# Tuning antibody loops against a PqqD family protein

A lone lysine stands out on this site, set in a strand among mostly uncharged neighbors, with helices alongside. The site belongs to a PqqD family protein from Alicyclobacillus, and the binder was an antibody Fv. All structures and binding effects here were computed, and none was checked at the bench.

Target sequence, possibly a single domain: MNLTQYYRWNENVEAIEMEGQWVILHAEHNTVTKLNETGGFIWSLLQKGQDVNLIVDTVTEKFGVNRLQAQTDVEAFLSQLEQVDVIVSDD

Starting Fv: VH: EVQLVESGGGLVQPGGSLRLSCAASGFTISSHDIHWVRQAPGKGLEWVASIDPEFGTTSYADSVKGRFTISADTSKNTAYLQMNSLRAEDTAVYYCARDGGEEGGFLNYLYLAYWGQGTLVTVSS VL: DIQMTQSPSSLSASVGDRVTITCRASQSISSVLAWYQQKPGSAPSLLIYSANKLQSGVPSRFSGSRSGTDFTLTISSLQPEDFATYYCQQVNLGLRYTFGQGTKVEIK

Folding the sequences together gives this model.
Amino acid sequence: MNLTQYYRWNENVEAIEMEGQWVILHAEHNTVTKLNETGGFIWSLLQKGQDVNLIVDTVTEKFGVNRLQAQTDVEAFLSQLEQVDVIVSDD
Amino acid sequence: EVQLVESGGGLVQPGGSLRLSCAASGFTISSHDIHWVRQAPGKGLEWVASIDPEFGTTSYADSVKGRFTISADTSKNTAYLQMNSLRAEDTAVYYCARDGGEEGGFLNYLYLAYWGQGTLVTVSS
Amino acid sequence: DIQMTQSPSSLSASVGDRVTITCRASQSISSVLAWYQQKPGSAPSLLIYSANKLQSGVPSRFSGSRSGTDFTLTISSLQPEDFATYYCQQVNLGLRYTFGQGTKVEIK
Repeated sequence: MNLTQYYRWNENVEAIEMEGQWVILHAEHNTVTKLNETGGFIWSLLQKGQDVNLIVDTVTEKFGVNRLQAQTDVEAFLSQLEQVDVIVSDD
Repeated sequence: EVQLVESGGGLVQPGGSLRLSCAASGFTISSHDIHWVRQAPGKGLEWVASIDPEFGTTSYADSVKGRFTISADTSKNTAYLQMNSLRAEDTAVYYCARDGGEEGGFLNYLYLAYWGQGTLVTVSS
Repeated sequence: DIQMTQSPSSLSASVGDRVTITCRASQSISSVLAWYQQKPGSAPSLLIYSANKLQSGVPSRFSGSRSGTDFTLTISSLQPEDFATYYCQQVNLGLRYTFGQGTKVEIK
């Protein structure tokens, strides 16, 4: 994954935060995706226009984890979100 | 290795109560959705309840609302199904199941990737 | 509540046949669909998630697809070990899960 890549929410999703819990509806596909706490945090960062490097740094700092492991997990997560079409790459 | 072991099934009279346990190992239940699914003898699968222990949110099938309560004790890595006002129609094998999220992953997928062996509940006079 | 209608309820087929099972949500506003296999005396196991993604360890002869409100499980070349009952599953926006009534597959 290109670490300088930007991602944004797909225009066809509606995301609902309920008491810290994120649930994402893809209105075109009628699919529902539920995020855990860390996933919801990353999901919220996508609105701030951060590239993958900055997202990894922010996750590493917030959760106090090994950066290489955080990078692997963030990349896998973003890939999963792209596969279900709830995010798109942004140049 | 992810394992789910149900216990607490047995014979109970109509109107009685029973508490099922789902002991989890190989993952931390606070990070995953836990479900109860039942199957009456010779019948199909029926989803009963779910809990997200991280947020404390629960969902129930209409057939059990007000009678059953799902809960979790994260210190024991165990989920529970408290069943009250039992009826003959509640007779089933009760399975505990976990969502498809990877340990350390960030999605709780809305499908049931891991299942226990089931525990039989018989409600009979 | 939303019911999932599977068809057929049962079928018989020969080894090597292509088998198709359909699941339709009545007026579904959610379509996170999974398919499960249950062999006699065993707990169900996940085959397909997100309508068309194969669970790890599932043979490639299994596939899932969607056309409008119809969701399809296909076994491209039926094997003797595929004798089982198959269930579809969806979840609605209230995070309530629903299974189809099941399809029993018998090998001729």

Binder residues are marked HC (heavy chain) or LC (light chain) and numbered sequentially along each chain; unmarked residues are the target's. Each mutant was made from, and compared with, the best design so far, the incumbent.

## The CDR3 loops

The first mutant combined HC Leu107Thr and LC Leu95Ala. Neither leucine had assignable contacts, because the starting Fv could not be placed reliably on the target. The pair was expected to reduce affinity. Its placement was also uncertain, and neither mutation could be blamed individually.

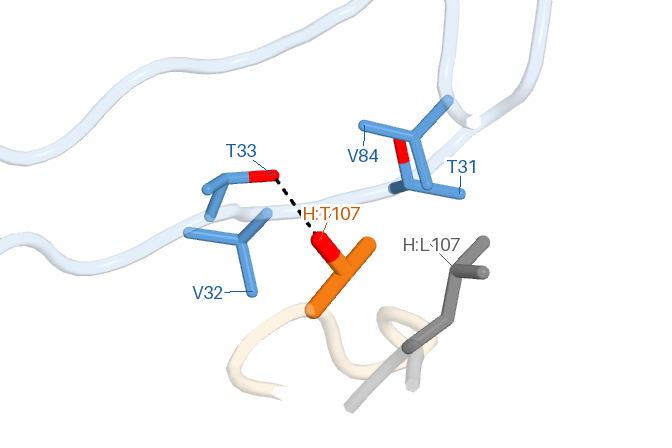
HC Leu107Thr near Thr31, Val32, Thr33 and Val84, with the old side chain gray, the new one orange and target residues blue. The close-ups each come from a single predicted structure, whose polar contacts are dashed; some don't hold up in repeat predictions, and the text doesn't count them.

LC Leu95Phe put an aromatic ring at one of those positions. By the model, this mutant was less likely to bind, and no dependable pose emerged to explain why.

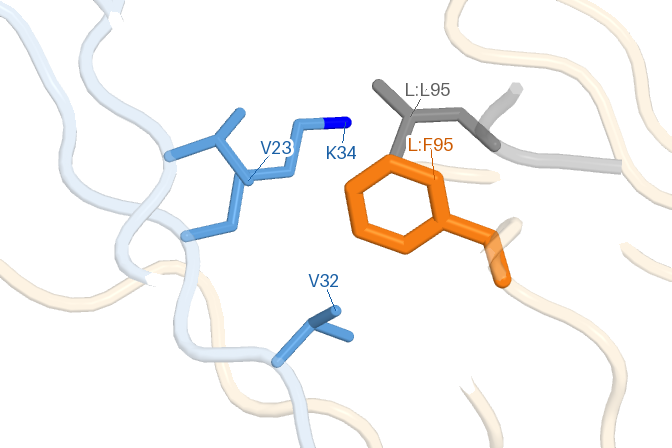
LC Leu95Phe with Val23, Val32 and Lys34.

HC Phe106Ile swapped a CDR-H3 ring, its partners unknown, for a branched aliphatic group. Predicted affinity fell, and the binding mode stayed unresolved.

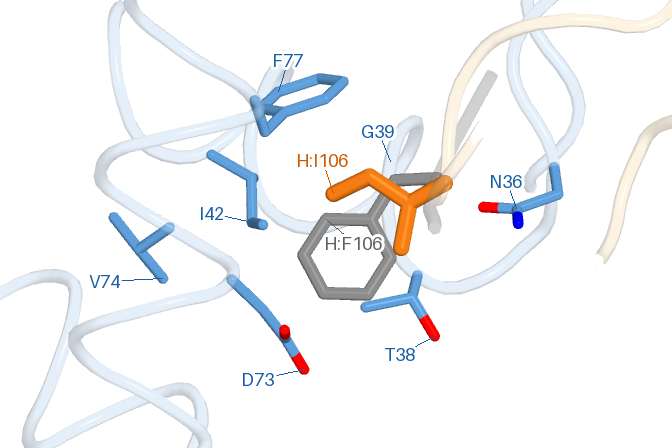
HC Phe106Ile amid Asn36, Ile42, Val74 and Phe77.

HC Phe106Ser made the same position small and polar. It was expected to reduce affinity too, again without trustworthy contacts.

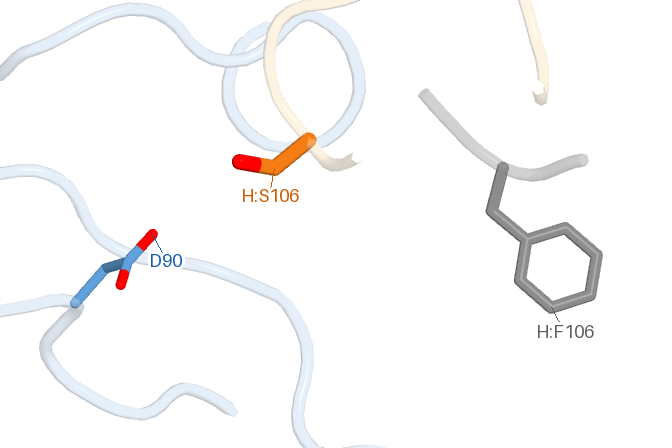
HC Phe106Ser near Asp90, with the old binder overlaid on the new pose.

HC Asn108Glu and HC Leu110Tyr together added a charge and a ring to CDR-H3. The model rated binding less likely, with no settled pose to help separate their effects.

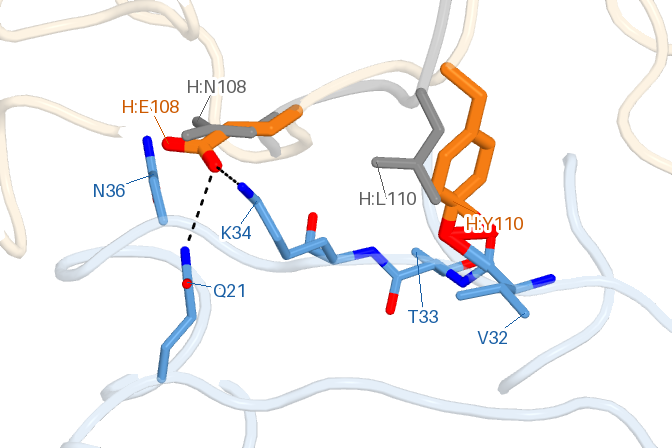
HC Asn108Glu and HC Leu110Tyr with Gln21, Thr33, Lys34 and Asn36.

HC Phe106Lys replaced the phenyl ring with a flexible, positive side chain. Expected affinity dropped, and the Fv still lacked a clear position.

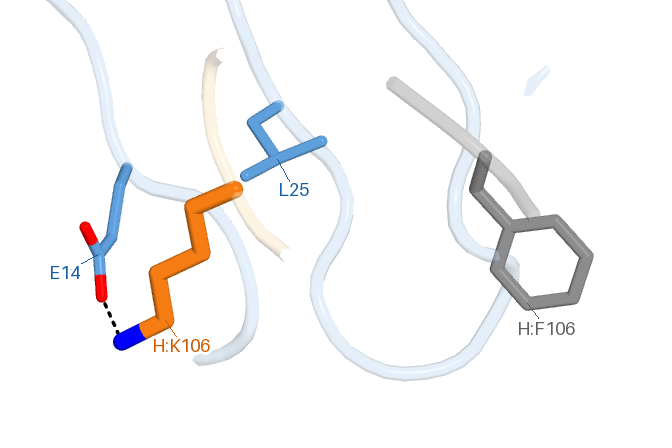
HC Phe106Lys near Glu14 and Leu25, with the old binder overlaid on the new pose.

## CDR-H3 and the light-chain loops

HC Gly105Asn gave a side chain to a glycine with no established contacts. Predicted affinity was essentially unchanged and the pose remained doubtful, so the incumbent stayed.

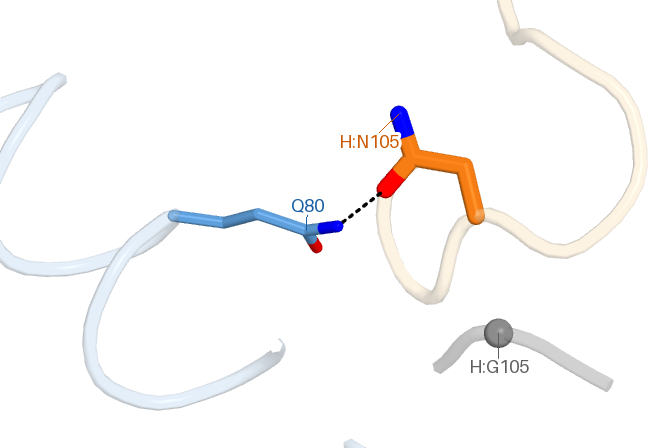
HC Gly105Asn beside Gln80.

LC Leu93Gly removed a CDR-L3 side chain whose partners were likewise unknown. This mutant was less likely to bind, by the model, for reasons its uncertain structure could not reveal.

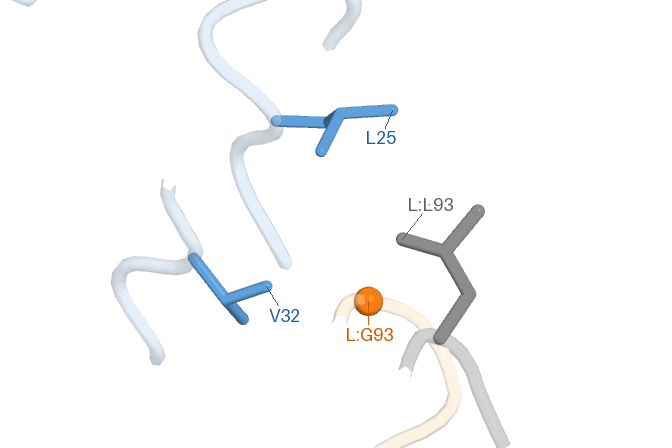
LC Leu93Gly with Leu25 and Val32.

HC Phe106His came paired with LC Val32Tyr, putting polar rings in CDR-H3 and CDR-L1. The combination was expected to reduce affinity and yielded no reliable complex.

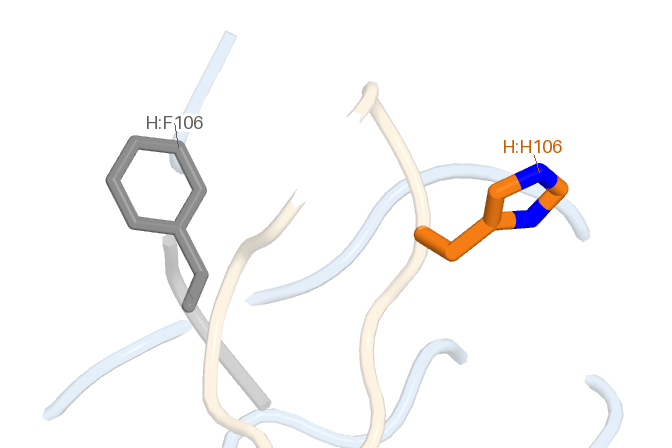
HC Phe106His, with the old binder overlaid on the new pose and no target residue close enough to draw.

HC Leu107Ile moved the branch point of a leucine that still had no defined contacts. This was expected to enhance affinity greatly, and the mutant became the incumbent. The complex now had a credible pose, with HC Ile107 resting against Thr33, Phe77 and Gln80. Isoleucine is as hydrophobic as leucine but branches next to the backbone, so it probably fitted better between strand and helix, and may have favored an extended loop. Threonine branches similarly but is smaller and polar, and had been tried only alongside another mutation.

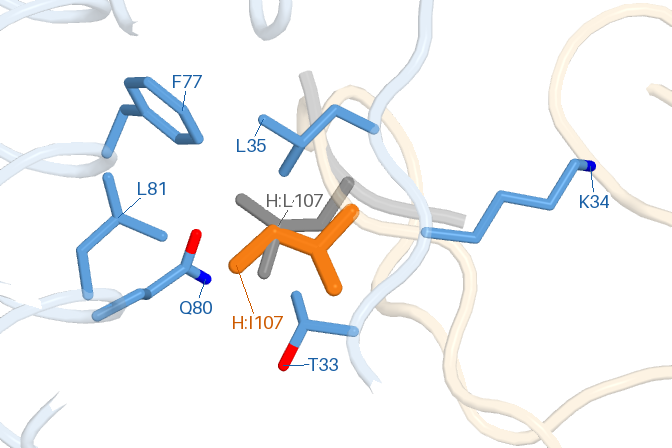
HC Leu107Ile among Thr33, Leu35, Phe77, Gln80 and Leu81.

LC Leu95Asn altered a leucine that, in the new incumbent, lay against Val23 and Lys34. Binding became far less likely, by the model, and the pose was no longer dependable. An amide was presumably a poor cover for valine and the hydrocarbon stem of lysine. Since phenylalanine had also fared poorly here, shape may have mattered along with hydrophobicity.

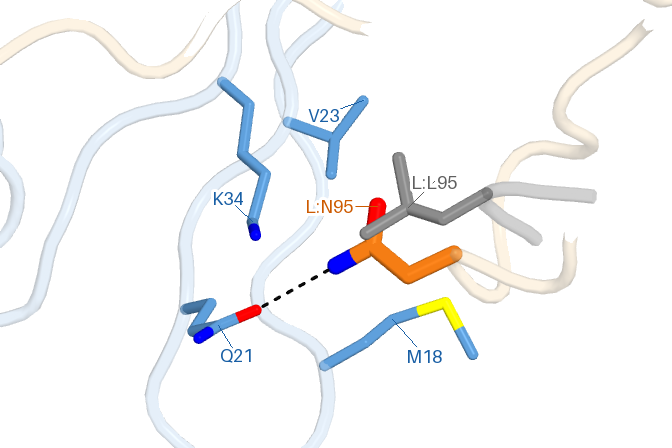
LC Leu95Asn with Met18, Gln21, Val23 and Lys34.

## The helical face and the flanking loops

HC Glu54Tyr and LC Ser31Ile were introduced together. The CDR-H2 glutamate had sat near the like-charged Glu37, while the CDR-L1 serine only grazed Asn30, Thr31 and Val32. The pair was expected to reduce affinity. HC Tyr54 leaned on Glu37, and LC Ile31 made a backbone-to-backbone hydrogen bond with Asn30. However, HC Asp52 lost its hydrogen bond to Gln21, and HC Phe106 lost its packing against Asn36 and Ile42. Those losses may have outweighed relief of the charge repulsion, though neither mutation was tested alone.

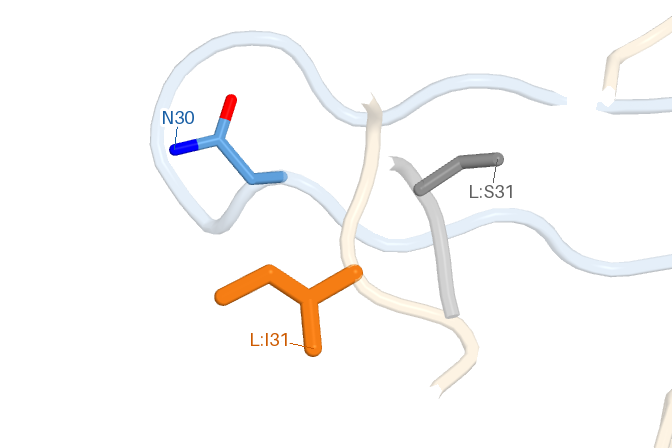
LC Ser31Ile near Asn30, with the old binder overlaid on the new pose.

HC Phe106Lys was then tried on the HC Ile107 background. Here the phenylalanine nestled among Asn36, Thr38, Gly39, Ile42, Asp73 and Phe77, and its backbone hydrogen-bonded to that of Asn36. The model made this mutant much less likely to bind and could no longer place it reliably. Even with Asp73 nearby, a charged chain seemed ill suited to a patch lined by isoleucine and phenylalanine.

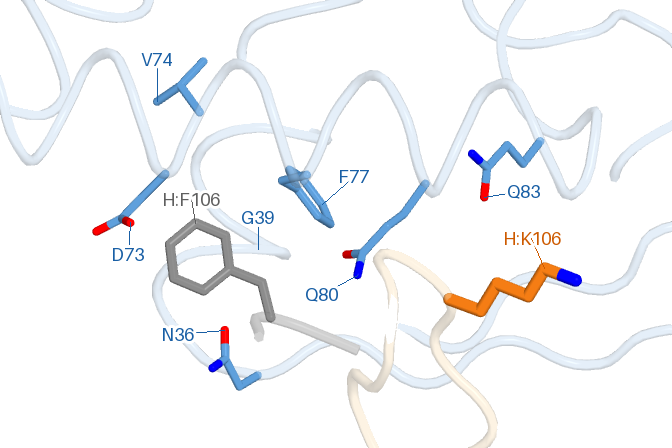
HC Phe106Lys overlaid on the earlier design's pose, near Asn36, Gly39, Asp73 and Phe77.

HC Phe106Ile revisited that same ring and its contacts across the helices. A large reduction in affinity was expected, and the pose again became uncertain. Hydrophobicity alone apparently did not suffice. A flat, nonpolar ring can lie close over a glycine such as Gly39 while reaching Ile42 and Phe77, which would be consistent with every substitution tried here.

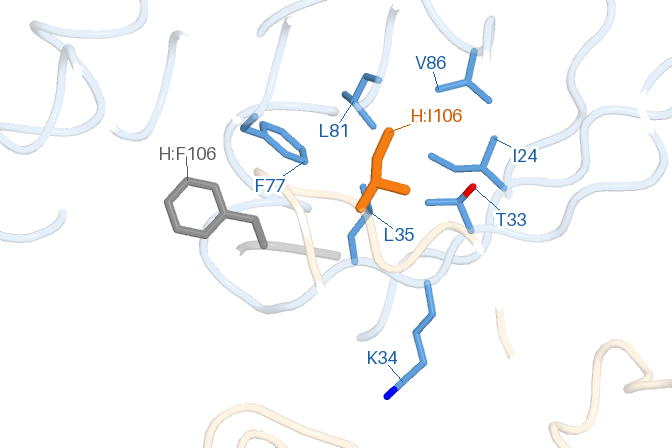
HC Phe106Ile overlaid on the earlier design's pose, near Thr33, Leu35, Phe77 and Leu81.

## The strand around Lys34

HC Asn108Val changed a residue that touched Lys34 and shared a backbone hydrogen bond with it. The mutation was expected to enhance affinity and joined HC Ile107 in the incumbent. Valine kept both interactions and added contact with Asn36, although LC Leu95 no longer reached Val23. Valine favors extended backbones, so it plausibly supported pairing with the target strand while offering a compact nonpolar surface to the lysine stem.

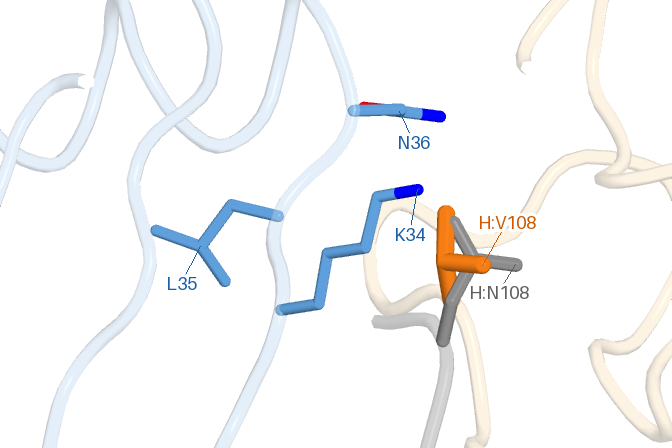
HC Asn108Val against Lys34, Leu35 and Asn36.

HC Val108Phe enlarged that valine, which bordered Lys34 and Asn36. By the model, the mutant was far less likely to bind. Yet phenylalanine retained the backbone bond and both contacts, and also touched Leu35. The contacts therefore did not explain the result; crowding or the loss of branching near the backbone may have contributed.

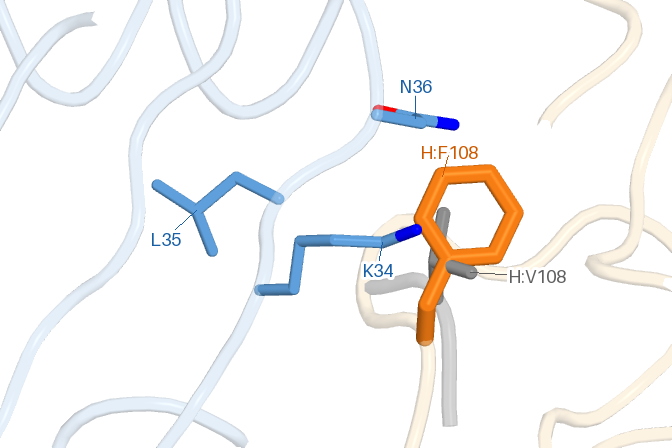
HC Val108Phe against Lys34, Leu35 and Asn36.

HC Asp52Ser was combined with LC Ser31Asp. The CDR-H2 aspartate had a salt bridge with Lys34 and a hydrogen bond to Gln21, while the light-chain serine by now touched Thr31 and hydrogen-bonded to the Val32 backbone. Together they were expected to enhance affinity, and both were kept. HC Ser52 made just a hydrogen bond to Lys34, and LC Asp31 retained only the Thr31 contact. Elsewhere, HC Ser31 gained contact with Asn36, and LC Ser30 formed a hydrogen bond to the His29 backbone. The benefit may have come from the neighboring loops settling differently, but neither mutation could be credited alone.

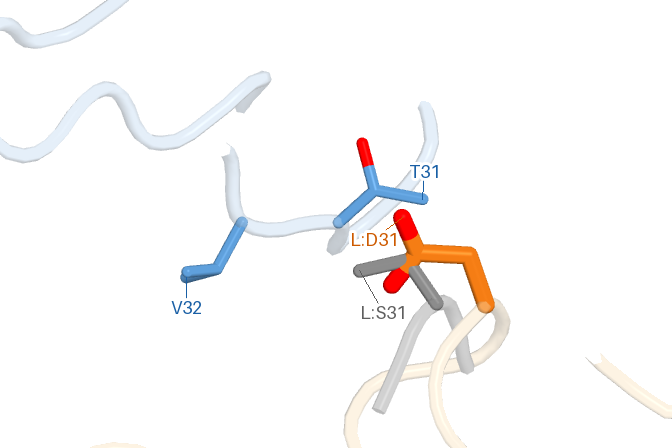
LC Ser31Asp beside Thr31 and Val32.

## The whole interface

That mutant was the best overall, carrying HC Asp52Ser, HC Leu107Ile, HC Asn108Val and LC Ser31Asp. It had a well-defined modeled interface and was predicted to be far more likely to bind than the starting Fv.

Final Fv: VH: EVQLVESGGGLVQPGGSLRLSCAASGFTISSHDIHWVRQAPGKGLEWVASISPEFGTTSYADSVKGRFTISADTSKNTAYLQMNSLRAEDTAVYYCARDGGEEGGFIVYLYLAYWGQGTLVTVSS VL: DIQMTQSPSSLSASVGDRVTITCRASQSISDVLAWYQQKPGSAPSLLIYSANKLQSGVPSRFSGSRSGTDFTLTISSLQPEDFATYYCQQVNLGLRYTFGQGTKVEIK

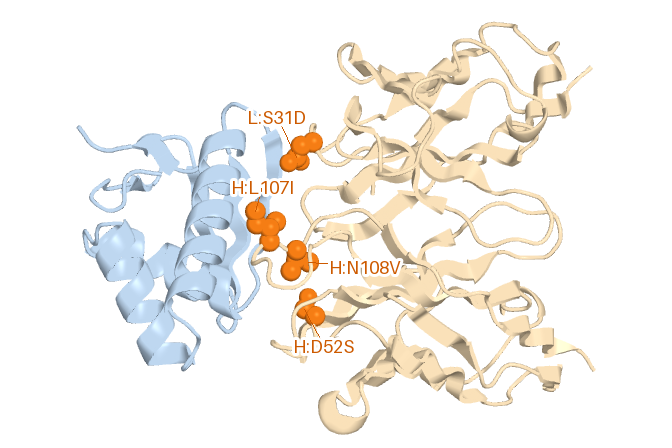
The final complex, with the target pale blue, the binder pale orange and the mutated side chains as orange spheres.

The predictions favored an interface centered on three consecutive CDR-H3 residues: phenylalanine at HC 106 over Gly39, Ile42 and Phe77, isoleucine at HC 107 against Thr33, Phe77 and Gln80, and a compact valine at HC 108. Backbone hydrogen bonds tied this stretch to Lys34 and Asn36.

Around that core, the favored design met Lys34 with a salt bridge from HC Asp33 and a hydrogen bond from HC Ser52. HC Phe55 covered Gly20, Gln21, Asn36 and Glu37, while CDR-L1 ran along His29 to Val32. HC Asp33 and HC Phe55 were never varied, so their importance remained untested.

The predictions argued against replacing HC Phe106, putting a bulky ring at HC 108, or exchanging LC Leu95 for asparagine or phenylalanine, even though that leucine was not among the final contacts. On this target, they favored closely fitting nonpolar side chains on a hydrogen-bonded backbone over added bulk.